Substitutions in a nanobody against a Corynebacterium YCII-related protein

The starting design is a 119-residue nanobody (VHH) that sits against a mostly helical patch of a YCII-related domain-containing protein from an unclassified Corynebacterium. All structures and outcomes here are computed, and none is measured in an experiment.

Target sequence: MKTFLITYMYDTESSTIDQLRPPHRVFLAQLKEEGKLVGSGRLVEGTGAGNAIIILQLSENSTIADVENLLEDDPFCNHNAIDGRTIQVWDPTLKIWD

Starting binder sequence: EVQLVESGGGLVQPGGSLRLSCAASGFTFSNYTDSWVRQAPGKGLEWVSYIVESLNLINYADSVKGRFTISRDNSKNTLYLQMNSLRAEDTASYYCARAPPGENDEWVWGQGTLVTVSS

This is the structural model for those sequences.
């Protein structure tokens, strides 16, 4: 399995983000049901950039481009509500999940 | 007390049409998301369509695009699903559901209405 770390950046005071959260959560719940979602959530405090993280676990042959295509189904993305996102392949050498 | 009540389900032949209704009452929040969700026998939930009220944003599952139309009548606080060109695979219990905006992950669900598409 190959792990991807996605970071979203958006205005935390955006009413559009708040209004899109329910369908955004539907998108995430569908990924979880398909066994693709390791976890997701807001970055509440810290010294780094980013407002939310999504961690996906996909097949070994998956690419960053496959993740970009998958994320186009996210209401946050297909309604242009986020300011930006980053996608990184992550190698979690120590983890409690498989 | 918040409430969603579906109606309009029934038995229909392939190629037929039905219109489902979902009457909402008792809600005090705005900017909500309304959705239709179905569950075919022995299957999981499938989000069929949603509308984000204040953004006038509508989405459909690929399986129903071009055949189903979601709409609202705000004066009656009622959500509709017009289902055309029905197929056997559309057989399911159909639920309406409503969620507030923001961090509150709390959907209110109706009781469901059965749609059977059969010859």
């Amino acid at each position: 399995m190959k792990t991807f770390l996605i970071t979203y950046m958006y205005d935390t005071e955006s009413s559009t983000i708040d209004q899109l959260r329910p369908p955004h959560r539907v998108f995430l719940a569908q990924l979880k049901e398909e066994g693709k979602l390791v976890g997701s959530g807001r970055l509440v405090e810290g010294t780094g950039a980013g407002n939310a993280i999504i961690i996906l676990q996909l097949s070994e042959n998956s690419t960053i481009a496959d993740v970009e295509n998958l994320l186009e189904d996210d209401p946050f993305c297909n309604h242009n509500a986020i300011d930006g996102r980053t996608i990184q392949v992550w190698d979690p050498t120590l983890k409690i999940w498989d | 007390e918040v409430q969603l009540v579906e109606s309009g389900g029934g038995l229909v032949q392939p190629g037929g049409s039905l219109r489902l209704s979902c009457a909402a009452s008792g809600f005090t929040f705005s900017n909500y998301t309304d959705s239709w969700v179905r569950q075919a026998p022995g299957k999981g939930l499938e989000w069929v369509s949603y509308i984000v009220e204040s953004l006038n944003l509508i989405n459909y599952a690929d399986s129903v695009k071009g055949r189903f139309t979601i709409s609202r009548d705000n004066s009656k606080n009622t959500l509709y699903l017009q289902m055309n060109s029905l197929r056997a695979e559309d057989t399911a219990s159909y639920y309406c559901a409503r969620a507030p905006p923001g961090e509150n992950d709390e959907w209110v669900w109706g009781q469901g209405t059965l749609v059977t598409v059969s010859s």

Residues are numbered sequentially along each chain, without an antibody numbering scheme. The binder's CDR1 and CDR2 loops gather around target Gln19 and Pro23, with CDR2 extending to Leu20 and His79. CDR3 covers target Pro22, pairs with the backbone of Asp18 and reaches a cluster formed by Arg21, Arg25 and Arg42. Binder Trp107 and framework Trp47 both rest on target Val26.

1. Versus the starting design, W107F is predicted to bind worse. Binder Trp107 in CDR3 lies against target Pro22 and Val26, and phenylalanine keeps both partners. The smaller ring probably covers this nonpolar patch less fully than the indole does. Trp107 stays.

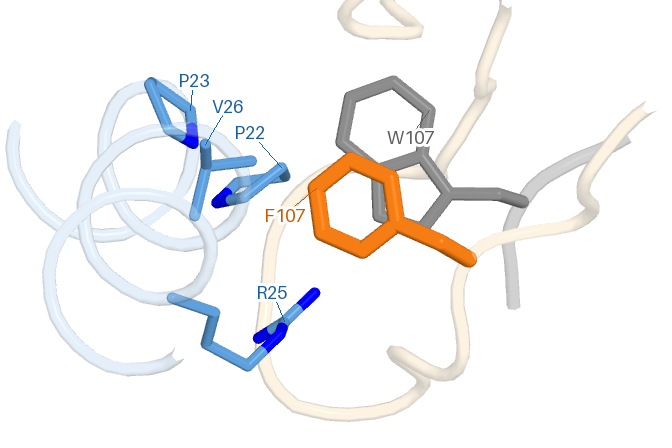
W107F is shown with the old side chain in gray, the new one in orange, and target Pro22, Pro23, Arg25 and Val26 in blue. Only one of the repeated predictions is pictured each time, with dashes for its possible hydrogen bonds; the text counts only contacts that most of the models share.

2. Following S54V and L55F, predicted affinity stays about level with the best design so far. In CDR2, binder Ser54 hydrogen-bonds to target Gln19, whereas valine only leans on it. Binder Leu55 touches target Gln19 and Leu20, and phenylalanine also reaches Thr16. Extra packing may offset the lost hydrogen bond, or both substitutions may matter little. Neither is carried forward.

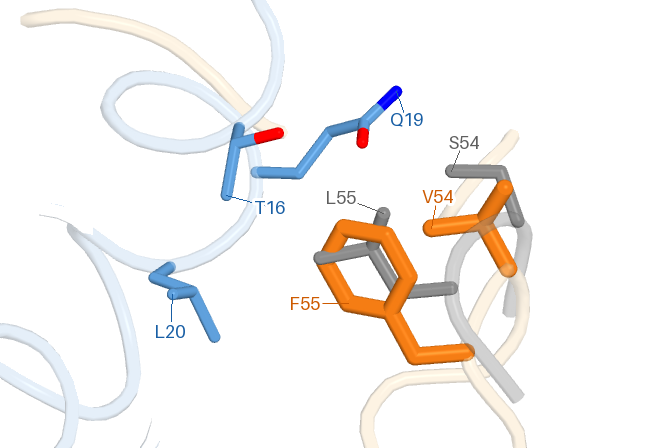
S54V and L55F are shown with target Thr16, Gln19 and Leu20.

3. Together, S54W and G102R render the binder far less sticky toward the target in the prediction. Beforehand, binder Ser54 hydrogen-bonds to target Gln19, while the backbone of binder Gly102 bonds to target Arg25 and the Asp18 backbone. The variant cannot be placed reliably, so its contacts are unknown. Both substitutions put a large side chain where a small residue lies close to the target, and either could crowd the interface. Both are dropped.

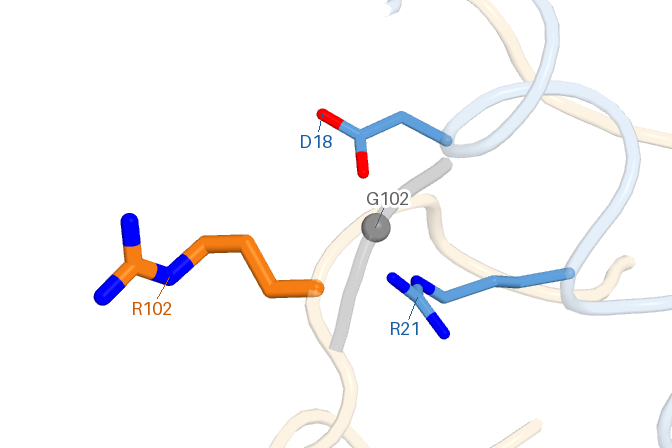
G102R is shown near target Asp18 and Arg21, with the variant laid onto the earlier design's pose.

4. The variant with Y50S and E103D is predicted to be a much weaker binder than the best design so far. Binder Tyr50 rests on target Pro23, and binder Glu103 forms salt bridges with target Arg21, Arg25 and Arg42. No dependable arrangement emerges after the change. Serine removes a broad ring, and aspartate keeps the charge but shortens the reach, so either side chain may fall short of its partners. This round cannot separate the two, and neither is kept.

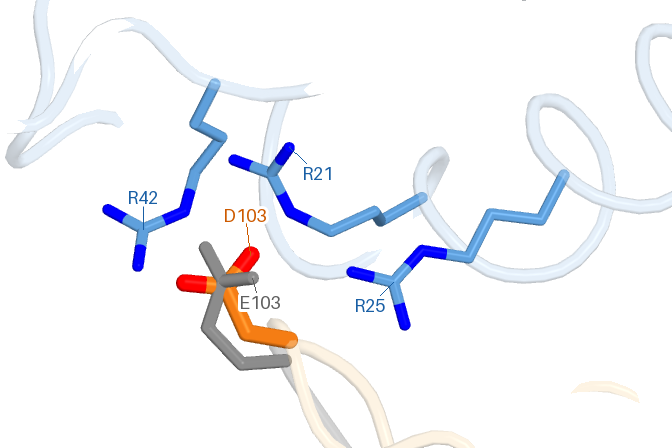
E103D is shown with target Arg21, Arg25 and Arg42.

5. The variant with S54N and P101K is expected to show far weaker binding than the best design so far. Binder Ser54 and Pro101 both meet target Gln19. Asn54 finds no lasting partner, and Lys101 only grazes target Pro22 and Arg25. The binder also shifts, gaining contacts at target Val26, Ala29 and Glu33 while losing the backbone hydrogen bonds from its Gly102 to target Asp18 and from its Glu103 to target Arg25. Removing proline may loosen CDR3, although the asparagine could also contribute. Both are discarded.

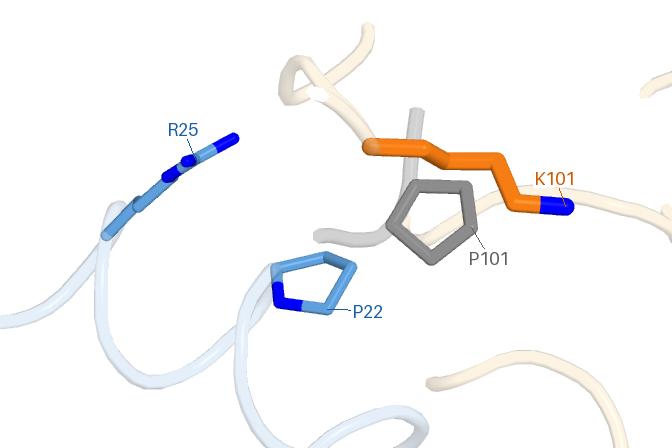
P101K is shown with target Pro22 and Arg25, with the old binder laid onto the new pose.

6. For P100T, the computed verdict is an impaired binder. Binder Pro100 only brushes target Pro22, and threonine does the same. Binder Asp105 even gains a contact with target Pro22 and a salt bridge to Arg25, so the contacts do not explain the decline. Proline restricts the backbone and may help hold CDR3 in shape. Pro100 stays.

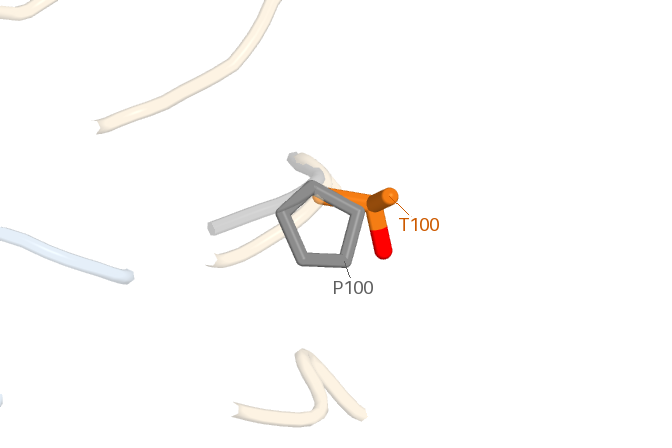
P100T is shown with no target residue close enough to be drawn.

7. Versus the best design so far, the combination of N31H and T33W is predicted to bind worse. In CDR1, binder Asn31 lies against target Gln19, which histidine hardly reaches. Tryptophan keeps the contacts of binder Thr33 with target Pro22 and Pro23 and adds Val26, but binder Asp105 loses touch with target Arg25. The large ring may gain its contact at the expense of neighboring ones, though neither substitution is tested alone. The starting design remains in place.

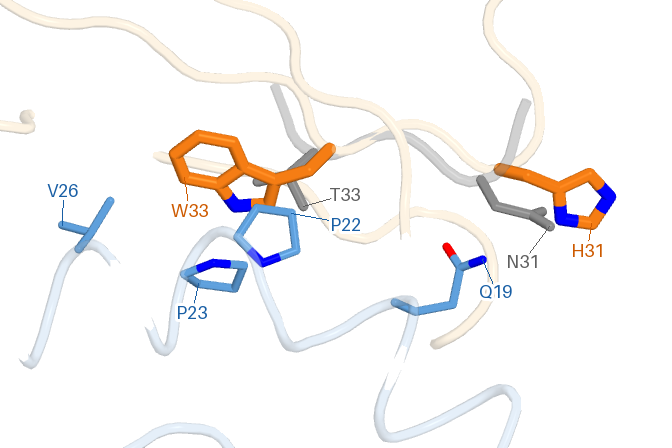
N31H and T33W are shown with target Gln19, Pro22, Pro23 and Val26.

8. Following V52I and D105E, predicted affinity increases over the best design so far. Binder Val52 touches target Gln19 and Pro23, and isoleucine, one carbon larger, also reaches Leu20. Nearby, binder Leu55 picks up target Thr16. Binder Glu105 lies against target Arg25 as the aspartate does, carrying the same charge on a longer arm. Fuller nonpolar packing and an easier reach to the arginine are both plausible causes, and the credit cannot be divided. Both substitutions are carried forward.

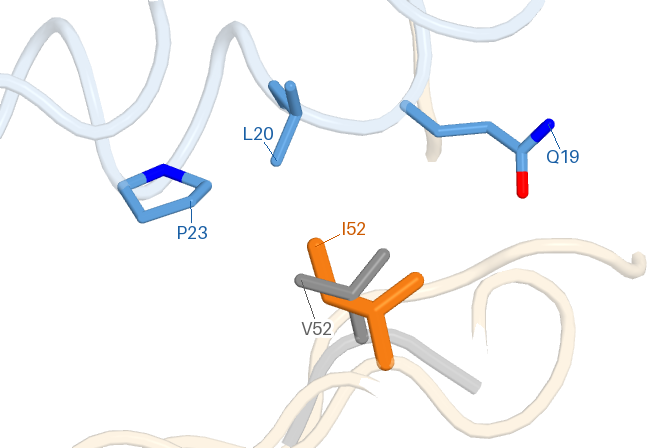
V52I is shown with target Gln19, Leu20 and Pro23.

9. L57I renders the modelled binder stickier toward the target than the best design so far. Binder residue 57 in CDR2 rests on target His79 both before and after, so no new partner accounts for the gain. Isoleucine is the same size as leucine but branches nearer the backbone, which may steady this stretch or fit the histidine ring more closely. L57I is kept alongside V52I and D105E.

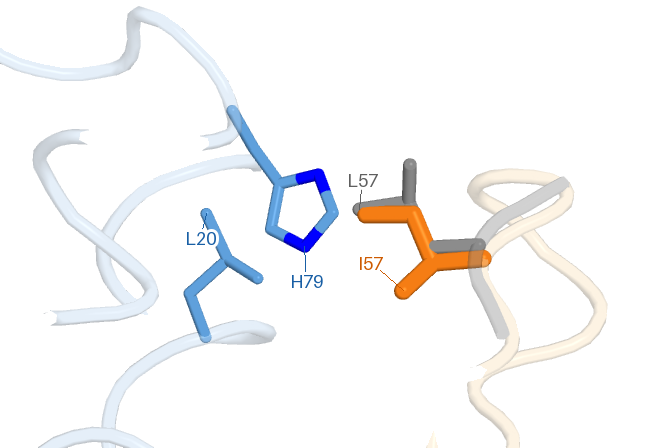
L57I is shown with target Leu20 and His79.

10. The P100V variant is predicted to be a weaker binder than the best design so far. The faint contact of binder Pro100 with target Pro22 disappears. Binder Gly102 loses its backbone bond to target Asp18, binder Ile52 leaves target Pro23, and binder Glu103 no longer lies against target Arg21. New contacts from binder Thr33 to the target Gln19 backbone and from binder Glu105 to target Arg21 apparently do not compensate. As in round 6, proline seems to serve the shape of the loop, and it stays.

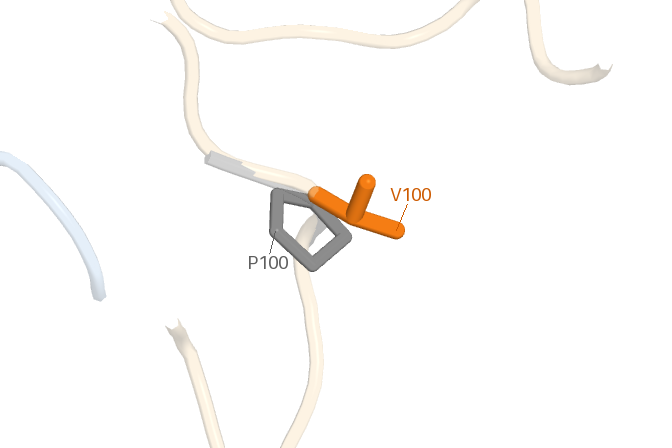
P100V is shown with no target residue near enough to appear.

11. The Y50I variant is expected to show weaker binding than the best design so far. Isoleucine still meets target Pro23, as binder Tyr50 does, and binder Thr33 gains a contact with target Pro22. However, binder Ile52 parts from target Gln19, and binder Trp107 from target Val26. The broad aromatic ring may seat the binder on the helix in a way that a smaller side chain cannot. Tyr50 is retained.

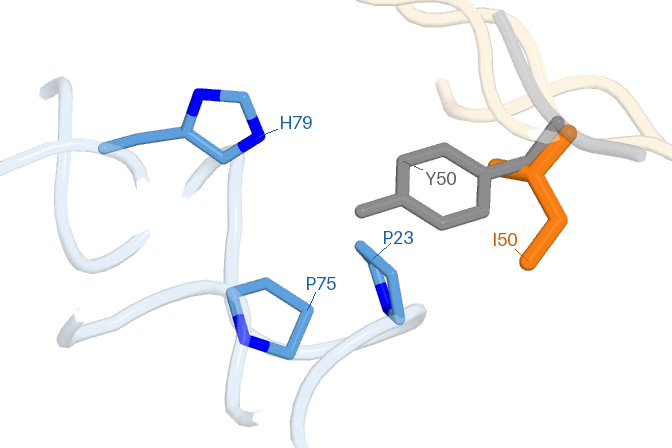
Y50I is shown with target Pro23, Pro75 and His79.

12. For G102N, the verdict is impaired binding in the prediction. Asparagine preserves the backbone hydrogen bond between binder Gly102 and target Asp18, and binder Thr33 gains one to the backbone of target Gln19. The contacts therefore leave the loss unexplained. Glycine permits backbone angles and close approaches that are harder with a side chain, and either could matter here. Gly102 stays.

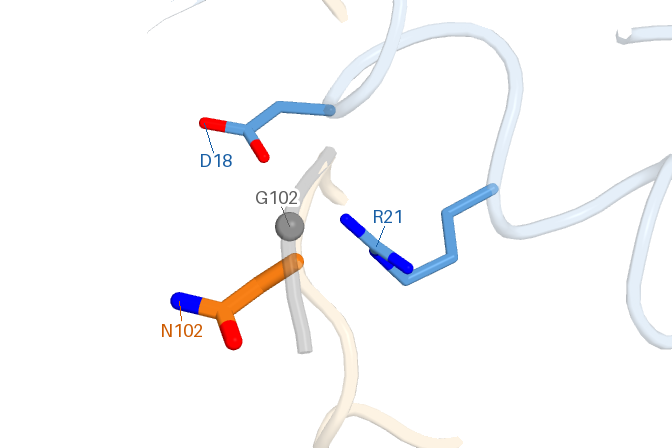
G102N is shown with target Asp18 and Arg21.

13. Versus the best design so far, G102Q is predicted to bind far worse. With glycine, the binder's backbone pairs with that of target Asp18, whereas with glutamine the complex has no trustworthy placement. Together with asparagine in round 12 and, less directly, arginine in round 3, this suggests little room for a side chain, especially a long one. The substitution is dropped.

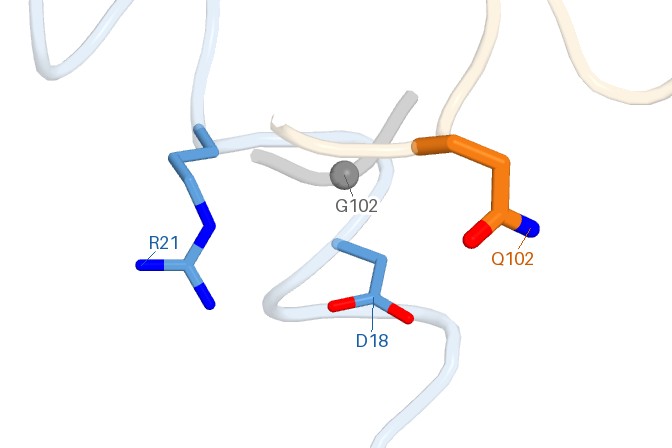
G102Q is shown with target Asp18 and Arg21.

14. Following L55I and I57K, predicted affinity falls sharply relative to the best design so far. Binder Leu55 spans target Thr16, Gln19 and Leu20, while isoleucine keeps only Leu20 of these and adds His79. Binder Lys57 still touches target His79 but brings a charge to a position that was nonpolar. Lost coverage of the helix, an awkwardly placed charge or both may be responsible, despite a new contact between binder Thr33 and target Pro22. Neither substitution is kept.

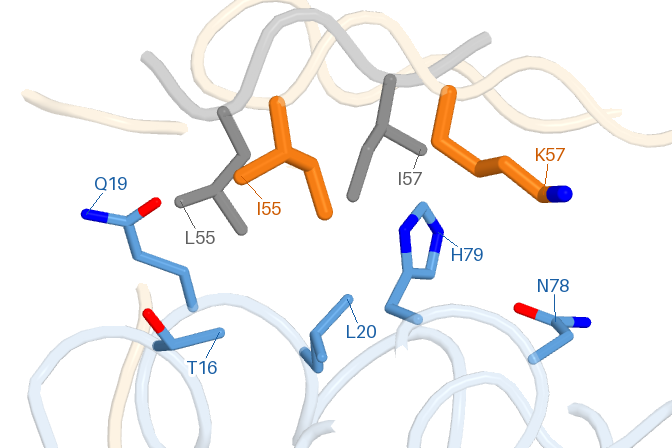
L55I and I57K are shown with target Thr16, Gln19, Leu20, Asn78 and His79.

15. E103Y leaves the modelled binder about as sticky toward the target as the best design so far. Tyrosine gives up the salt bridges from binder Glu103 to target Arg21, Arg25 and Arg42, yet it still lies against Arg21 and Arg42 and keeps the backbone hydrogen bond to Arg25. A negative charge thus appears dispensable here, perhaps because an aromatic ring can also interact favorably with arginine. With no clear gain, Glu103 stays.

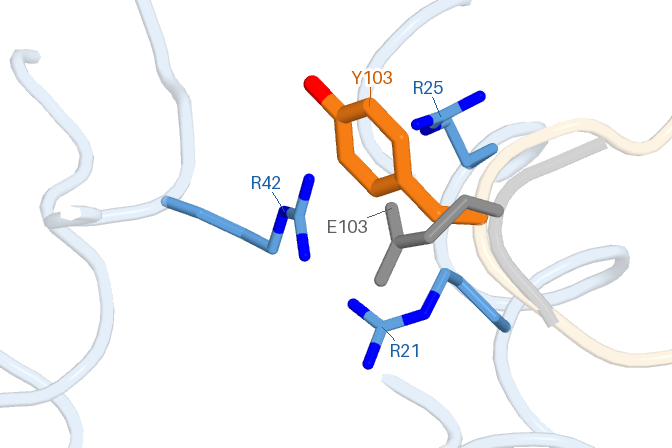
E103Y is shown with target Arg21, Arg25 and Arg42.

16. The L55E variant is predicted to be a much weaker binder than the best design so far. Binder Leu55 covers target Thr16, Gln19 and Leu20, but glutamate retains only Gln19, and binder Asn31 loses its own contact with that residue. A carboxylate is costly to take out of water and is probably a poor partner for target Leu20. Leu55 is retained.

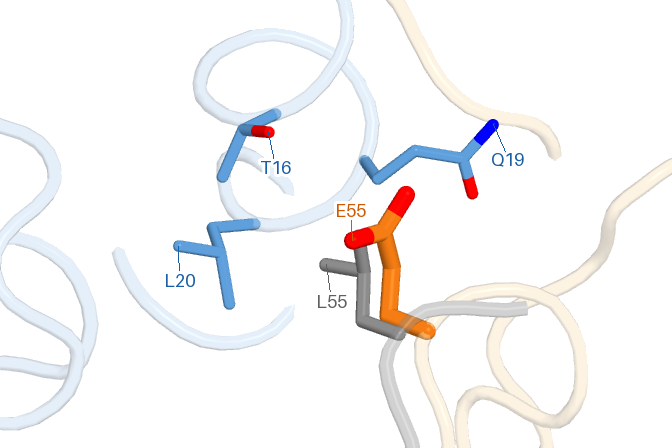
L55E is shown with target Thr16, Gln19 and Leu20.

The best design overall comes from round 9 and carries V52I, L57I and D105E. It is predicted to bind far better than the starting design, and confidence in its modelled interface is moderate.

Final binder sequence: EVQLVESGGGLVQPGGSLRLSCAASGFTFSNYTDSWVRQAPGKGLEWVSYIIESLNIINYADSVKGRFTISRDNSKNTLYLQMNSLRAEDTASYYCARAPPGENEEWVWGQGTLVTVSS

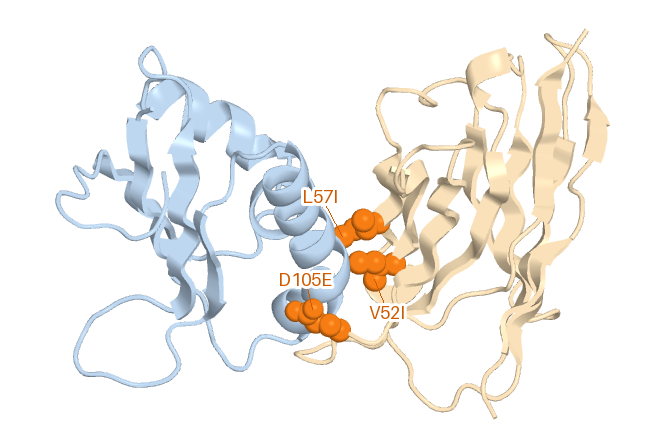
The whole final complex is shown with the target in pale blue, the binder in pale orange and the side chains that differ from the start as orange spheres.

Against this target, the predictions favor close nonpolar packing from CDR2. Binder Ile52 and Leu55 together cover target Thr16, Gln19, Leu20 and Pro23, while binder Ile57 suits target His79 better than leucine does. Phenylalanine at binder position 55 is tolerated, at least alongside Val54. Large aromatic side chains are preferred at binder Tyr50, over target Pro23, and at binder Trp107, over target Pro22 and Val26.

In the binder's CDR3, the predictions favor keeping Pro100 and Gly102, and possibly Pro101, which seem to shape the loop for its backbone bond to target Asp18. Binder position 103 appears to need a side chain that reaches the target's arginines, and glutamate and tyrosine serve about equally. Binder Glu105 forms a salt bridge with target Arg25 in the final model, though its benefit is seen only together with Ile52.

The predictions disfavor a negative charge at binder position 55, added side chains at 102, replacement of Pro100 and smaller residues at 50 or 107. Tryptophan at binder position 33 or 54, isoleucine at 55, lysine at 57 and aspartate at 103 also call for caution, although each is tested only as part of a pair.